# Reading substitutions in a nanobody against an Smr domain-containing protein

Target, an Smr domain-containing protein from Chloroflexota: MPYQRPDQSNLYKLMSLSTEINLRHLSVRLGKEKLESYIDRAAAAGIVIIKIIHGRSGGDMRRATHELLERHPLVTDFEHPAAPSEGGPGVTIAKLVHIQN

Starting nanobody, numbered sequentially along the chain: EVQLVESGGGVVQPGGSLRLSCAASGFTLSNYVMYWYRQAAGIERELIASIFPNGKTKYVKSVKGRFTISRDNSENTMYLQMNSLRAEDTGLYYCAKLSGPVYDDSRGRWKVAIYWGQGTLVTVSS

Here is the predicted structure of the unmutated complex.
């Protein structure tokens, strides 16, 4: 189960880290592959909010991320830019379908 | 026992309209995320519209403003209203149901699956 309580608060930090994916320093092709696989795993594990770190520079990874999120069946919605405390323009927040057994 | 049966496909002229239906059995349609996909010749099946249990809808850019997904929960049926049809809308249209997680033995992890209908053909041609 990817959900964990913080540490007590350190367990939440770990859970928070497992609910985010970093695409920086990857080619757009590899970033898309990593993101698509991550979304499937996250949704299957019951994660409903994910943070996607794509970076600000150039915008290619951001645009690819948004195109993927728009067409992905498990994505309910997404928001960009993220709040400044969440990483602002370099981050997109996405909601996933809640799946139960 | 899950069944999805699409109907309403046909031949229409550019600019015309069609309404597709997806009759569901074996489950309560409004409890699941439901989709319309389409597949043109030589192209992979693409998601075009989604409807979520809470009634929220989502569309891909190429159909937004022209297509409307809806459902009638008393009939356990989902619809796709297609207006302003174009030649590039030609294809086999599928309804689909989001399934719960299944274990992928080959990868040793859980994955999410989608159940498909058989499809209904839409041809947009002058």
């Amino acid at each position: 189960m990817p959900y964990q309580r913080p540490d007590q608060s350190n367990l939440y930090k770990l859970m928070s880290l497992s609910t985010e994916i970093n695409l920086r320093h990857l080619s757009v092709r590899l970033g898309k592959e990593k993101l698509e696989s991550y979304i499937d795993r996250a949704a299957a594990a019951g994660i409903v909010i994910i943070k996607i770190i794509h970076g600000r520079s150039g915008g290619d990874m951001r645009r690819a991320t948004h195109e993927l999120l728009e067409r992905h069946p498990l994505v309910t919605d997404f928001e960009h830019p993220a709040a400044p405390s969440e990483g602002g323009p370099g981050v997109t927040i996405a909601k996933l379908v809640h799946i139960q057994n | 026992e899950v069944q999805l049966v699409e109907s309403g496909g046909g031949v229409v002229q550019p600019g015309g309209s069609l309404r597709l239906s997806c009759a569901a059995s074996g489950f309560t349609l409004s409890n699941y995320v439901m989709y319309w996909y389409r597949q043109a010749a030589g192209i992979e099946r693409e998601l075009i519209a989604s409807i979520f249990p809470n009634g929220k809808t989502k569309y891909v850019k190429s159909v937004k403003g022209r297509f409307t997904i809806s459902r009638d929960n008393s009939e356990n049926t989902m619809y796709l209203q297609m207006n302003s049809l174009r030649a590039e809308d030609t294809g086999l249209y599928y309804c689909a149901k989001l399934s719960g997680p299944v274990y992928d033995d080959s990868r040793g992890r859980w994955k999410v699956a989608i159940y498909w209908g058989q499809g209904t053909l839409v041809t947009v041609s002058s």

Every structure and binding effect here is computed rather than measured.

## Round 1: S99E

Does S99E make this nanobody a weaker binder?

Result: Not weaker; predicted to be far stronger, in fact. In CDR3, S99 only grazes target I99, whereas glutamate rests against target M1. The pose shifts, bringing binder P101 onto target A43 and binder W110 onto target P6 and L14, so the benefit may be largely indirect. This variant becomes the parent sequence, the running best on which substitutions are made.

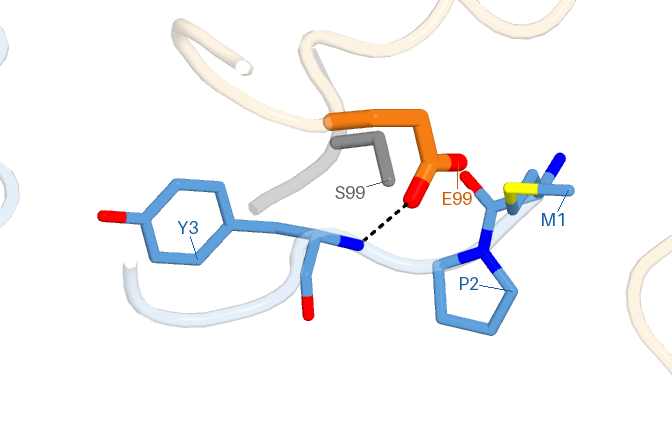
S99E near target M1, P2 and Y3, with the old binder overlaid on the new pose (old side chain gray, new orange, target residues blue). Throughout, dashed lines are the polar contacts of just the one model drawn; the text goes by what most predictions agree on, which may be fewer bonds.

## Round 2: K111V

Is binding enhanced by K111V?

Result: No, predicted binding is greatly diminished. K111 in CDR3 only brushes target D40, yet the valine variant cannot be placed reliably. Losing a positive charge near that acid may matter, but so light a contact explains little. The parent sequence stays.

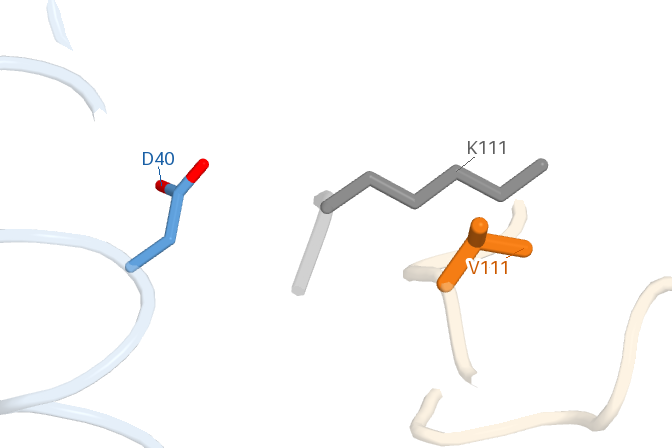
K111V near target D40, overlaid on the parent's pose.

## Round 3: F52Y

Does the F52Y variant lose affinity?

Result: Yes, much of the predicted affinity is lost. F52 in CDR2 lies against target T76 and V97. Tyrosine adds only a hydroxyl but yields no dependable pose, perhaps because this patch lacks room for it. Phenylalanine stays.

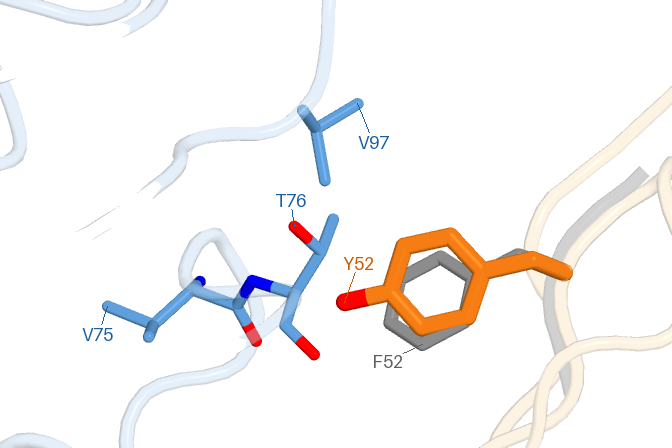
F52Y near target V75, T76 and V97, overlaid on the parent's pose.

## Round 4: K56S+P101W+Y103Q

Suppose we introduce K56S+P101W+Y103Q. What happens to binding?

Result: Predicted binding decreases. Binder S56 loses the salt bridge to target D77, and binder Q103 hydrogen-bonds to target N10 instead of K13. Tryptophan at 101 keeps most of proline's packing and bonds to the backbone of target D40, apparently too little compensation. The set is dropped.

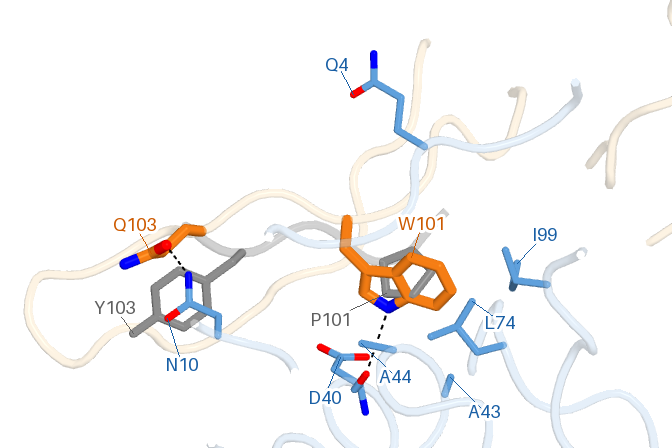
P101W and Y103Q with target N10, D40, A43, A44, L74 and I99.

## Round 5: V33E

Might V33E make for a weaker binder?

Result: Yes, a far weaker one is predicted. V33 in CDR1 touches target V97, and with glutamate no credible complex emerges. Burying a charge against a hydrophobic side chain is probably costly. Valine stays.

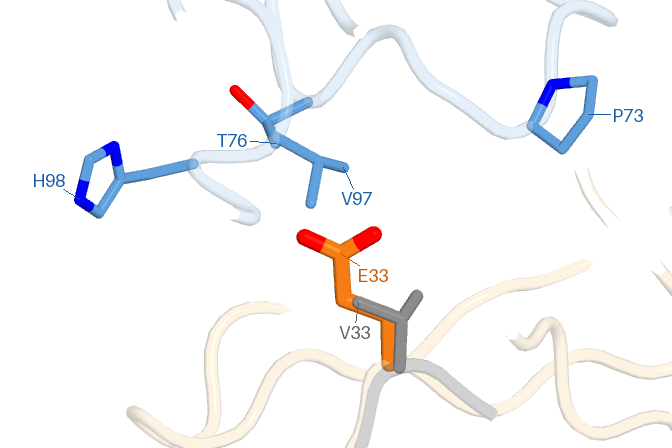
V33E near target P73, T76 and V97, overlaid on the parent's pose.

## Round 6: K56N+K58M+L98Q

Does K56N+K58M+L98Q enhance binding?

Result: No, computed binding is sharply diminished. In the parent sequence, K56 pairs with target D77, K58 hydrogen-bonds to the backbone of target L69, E70, H72 and V75, and L98 meets target L74. Removing both charges and making the leucine site polar leaves no reliable pose, though the blame cannot be apportioned. None is kept.

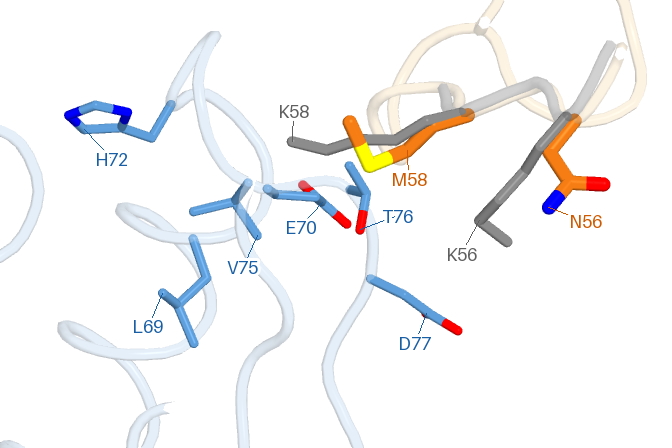
K58M and K56N near target L69, E70, H72, V75 and D77, overlaid on the parent's pose.

## Round 7: Y59T+E99N+I114L

Is affinity lost with Y59T+E99N+I114L?

Result: No, the variant gains predicted affinity. The old residues at 59, 99 and 114 touch target E70 (faintly), M1 and P73, respectively. None of their replacements holds a lasting contact, so the contacts do not explain the gain. All three enter the parent sequence.

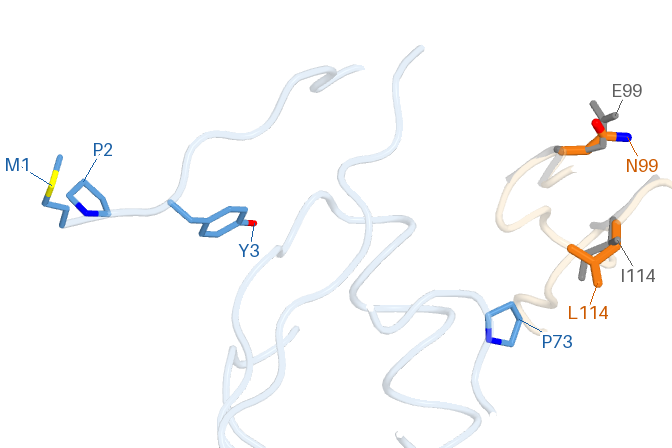
E99N and I114L with target M1, P2, Y3 and P73.

## Round 8: V33I+F52L+P101I

What happens to binding if we introduce V33I+F52L+P101I?

Result: Predicted binding stays about level. Binder I33 still meets target V97, binder L52 keeps target T76 but loses V97, and binder I101 adds target L74 to proline's contacts. These hydrophobic swaps seem tolerated together, although opposing effects could cancel. The parent sequence is unchanged.

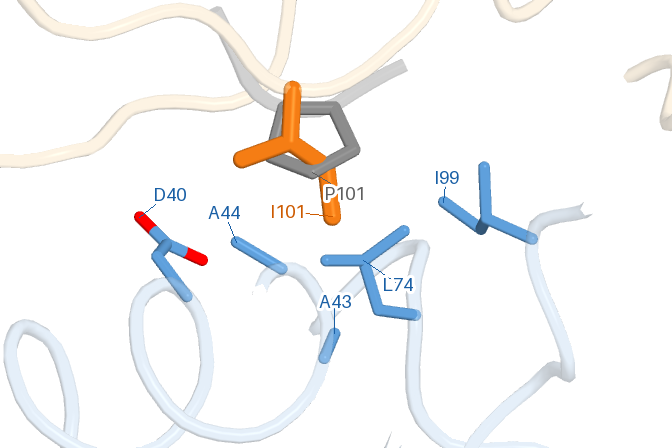
P101I with target A43, A44, L74 and I99.

## Round 9: K58H

Would you expect K58H to weaken the binder?

Result: Yes, it is predicted to be much weaker. Lysine's long, flexible side chain reaches from CDR2 to the backbone of target L69, E70, H72 and V75. Histidine, shorter and mostly neutral, probably cannot reproduce those hydrogen bonds, and the pose becomes uncertain. Lysine stays.

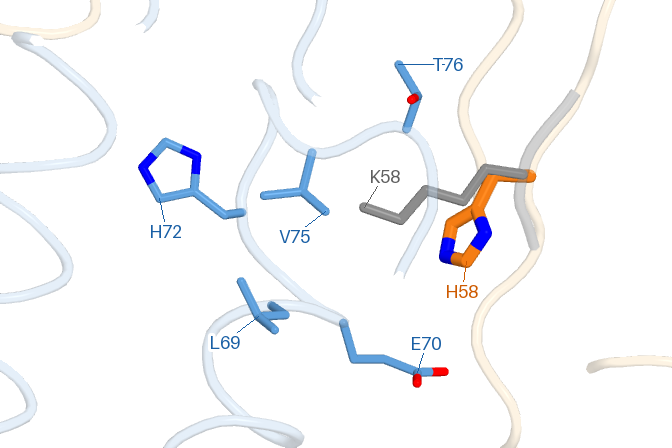
K58H with target L69, E70, H72 and V75.

## Round 10: Y35H+N99E

Is binding enhanced by Y35H+N99E?

Result: Yes, predicted binding is enhanced. Histidine at 35 preserves tyrosine's packing and hydrogen bond to the backbone of target P73, while glutamate at 99 skims target Y3 where asparagine had no steady partner. Binder V33 and L98 now also engage target Y3, which may outweigh contacts shed by binder F52 and K58. Both substitutions join the parent sequence.

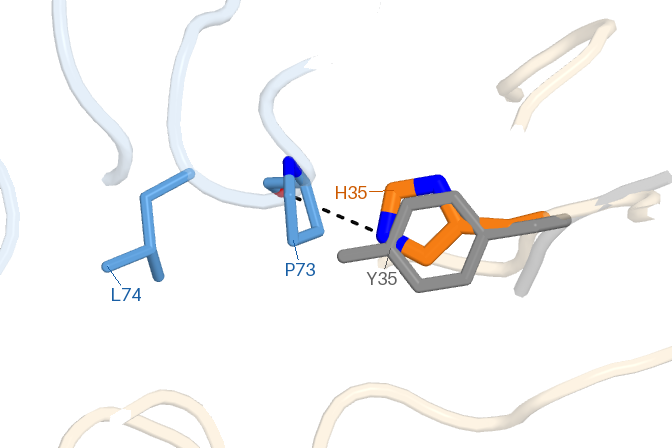
Y35H with target P73 and L74.

## Round 11: K58T+Y103D+W110K

Does the K58T+Y103D+W110K variant lose affinity?

Result: Yes, the predicted loss is large. Besides the backbone-binding lysine, the binder gives up Y103, which contacts target N10 and K13, and W110, which spans target P6, N10, L14, D40, R41 and A44. Smaller polar or charged residues seem unlikely to replace them, and no trustworthy pose is found. All are discarded.

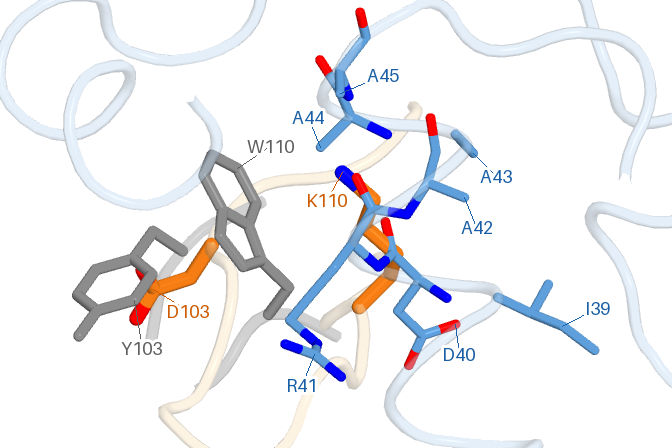
W110K and Y103D near target D40, R41 and A44, overlaid on the parent's pose.

## Round 12: P101G

Say we introduce P101G. How does binding respond?

Result: Modelled binding decreases steeply. P101 in CDR3 nestles among target A43, A44, L74 and I99. Glycine removes that nonpolar surface and loosens the loop, either of which could explain why the variant has no convincing placement. Proline stays.

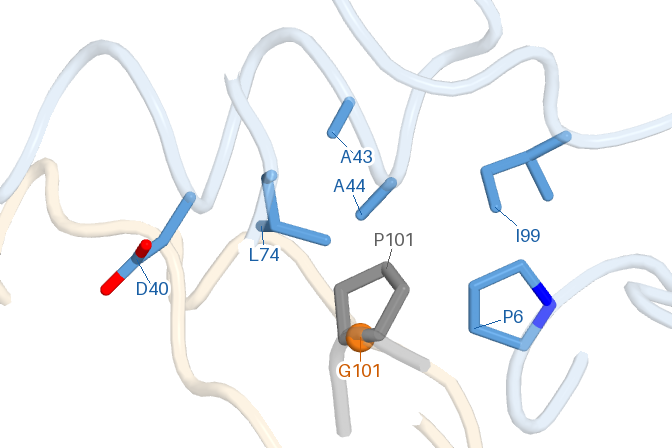
P101G near target A43, A44, L74 and I99, overlaid on the parent's pose.

## Round 13: N31L+Y32L+V33N

Does N31L+Y32L+V33N make the binder weaker?

Result: Yes, a weaker binder is predicted. In the parent sequence this CDR1 stretch holds target P2 and Y3; afterwards, only N33's contact with target V97 remains. Binder H35 and L98 also lose hydrogen bonds. Releasing the target's N-terminal segment plausibly contributes, and the set is dropped.

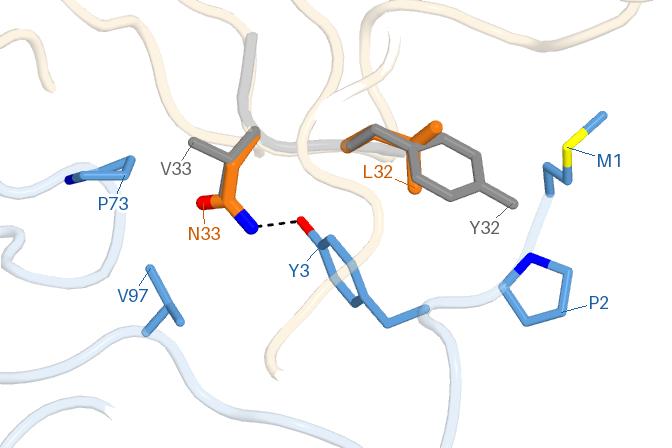
V33N and Y32L with target P2, Y3 and V97.

## Round 14: L98T+E99F

Does L98T+E99F enhance binding?

Result: No, predicted binding is much diminished. Binder L98 sits against target Y3, L74 and V97, whereas the shorter threonine scarcely reaches L74. Phenylalanine at 99 covers target M1 and Y3, but binder H35 loses its hydrogen bond. Lost leucine packing is a likely cause, though it is not tested alone. Neither is kept.

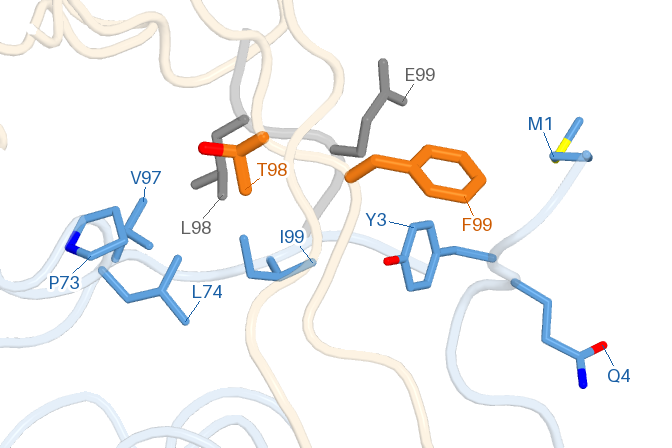
L98T and E99F with target M1, Y3, L74 and V97.

## Round 15: N31D+Y32F+V112L

Is affinity lost with N31D+Y32F+V112L?

Result: Yes, computed affinity falls heavily. Binder D31 leans on target P2, binder F32 keeps tyrosine's partners, and binder L112 adds target D40 and H72 to valine's contacts. However, binder H35 loses its hydrogen bond and binder P101 leaves target L74. The larger leucine may displace its neighbors, but the contacts hardly explain so large a drop. The parent sequence stands.

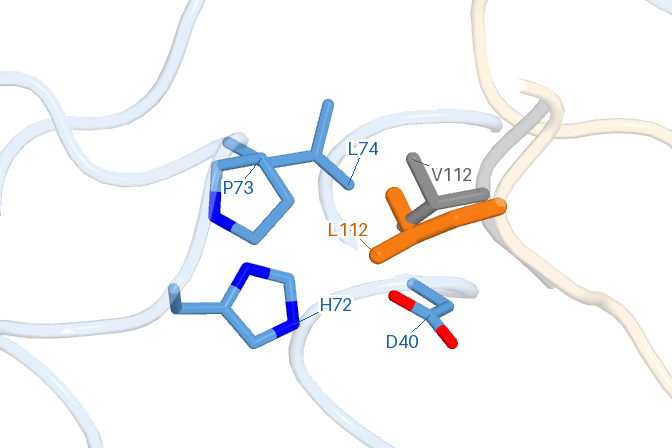
V112L with target D40, H72, P73 and L74.

## Round 16: P101Q

If we introduce P101Q, what happens to binding?

Result: Predicted binding decreases. Glutamine hydrogen-bonds to the backbone of target D40 and A44 but loses proline's contact with target A43, while binder L98 loses its backbone bond to target Y3. The new bonds may not repay the cost of burying a flexible polar group. Proline is retained.

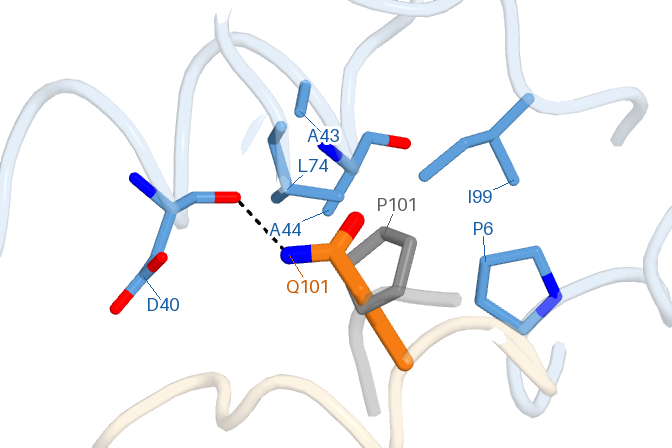
P101Q with target D40, A43, A44, L74 and I99.

## Round 17: K56R+W110F

Might K56R+W110F give a weaker binder?

Result: Yes, far weaker by prediction. Both swaps keep their chemical class, yet no reliable complex results. Phenylalanine may be too small to span target P6 through A44's shared patch as tryptophan does, or arginine may fit target D77 less well than lysine. Neither is carried forward.

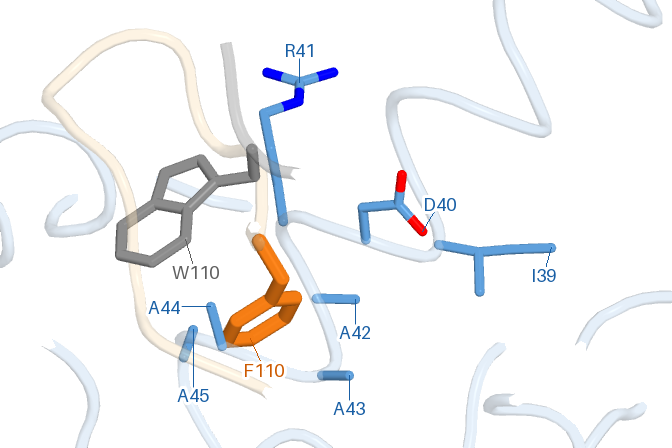
W110F near target D40, R41 and A44, overlaid on the parent's pose.

## The best design and what the target wants

The best design comes from round 10. It carries Y35H+Y59T+S99E+I114L relative to the start and is predicted to bind far better, with a confidently modelled interface.

Its sequence: EVQLVESGGGVVQPGGSLRLSCAASGFTLSNYVMHWYRQAAGIERELIASIFPNGKTKTVKSVKGRFTISRDNSENTMYLQMNSLRAEDTGLYYCAKLEGPVYDDSRGRWKVALYWGQGTLVTVSS

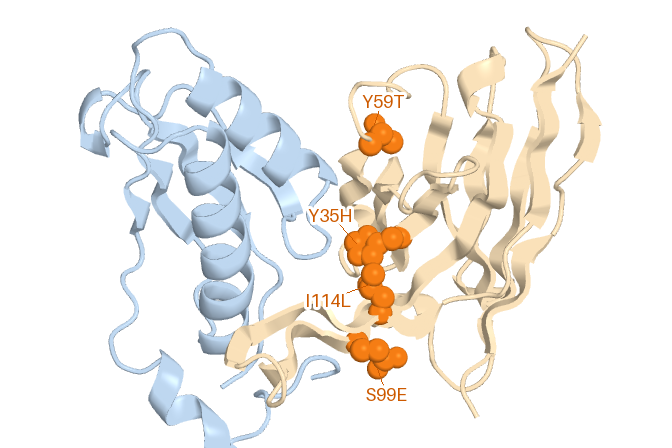
The whole final complex, with the target pale blue, the binder pale orange and side chains that differ from the start as orange spheres.

In the binder's CDR2, the predictions favor lysine at 58, bonding to the backbone of target E70, H72 and V75, and a hydrophobic residue at 52 against target T76. They also favor compact nonpolar side chains at binder position 33, against target Y3 and V97, and at 101, among target A43, A44, L74 and I99. In CDR3, glutamate is preferred to serine at 99, and lysine to valine at 111, despite little direct contact.

With less certainty, since the evidence comes from combined substitutions, they favor binder K56 for its salt bridge to target D77, binder Y32 and L98 around target Y3, binder H35 and V112 on target P73, and binder Y103 and W110 as broad aromatic surfaces against the target's helices.

The binder changes they disfavor are a negative charge at 33, an added hydroxyl at 52, replacing the lysine at 58, and glycine or glutamine at 101. Neither a conservative swap nor an extra contact guarantees better predicted binding.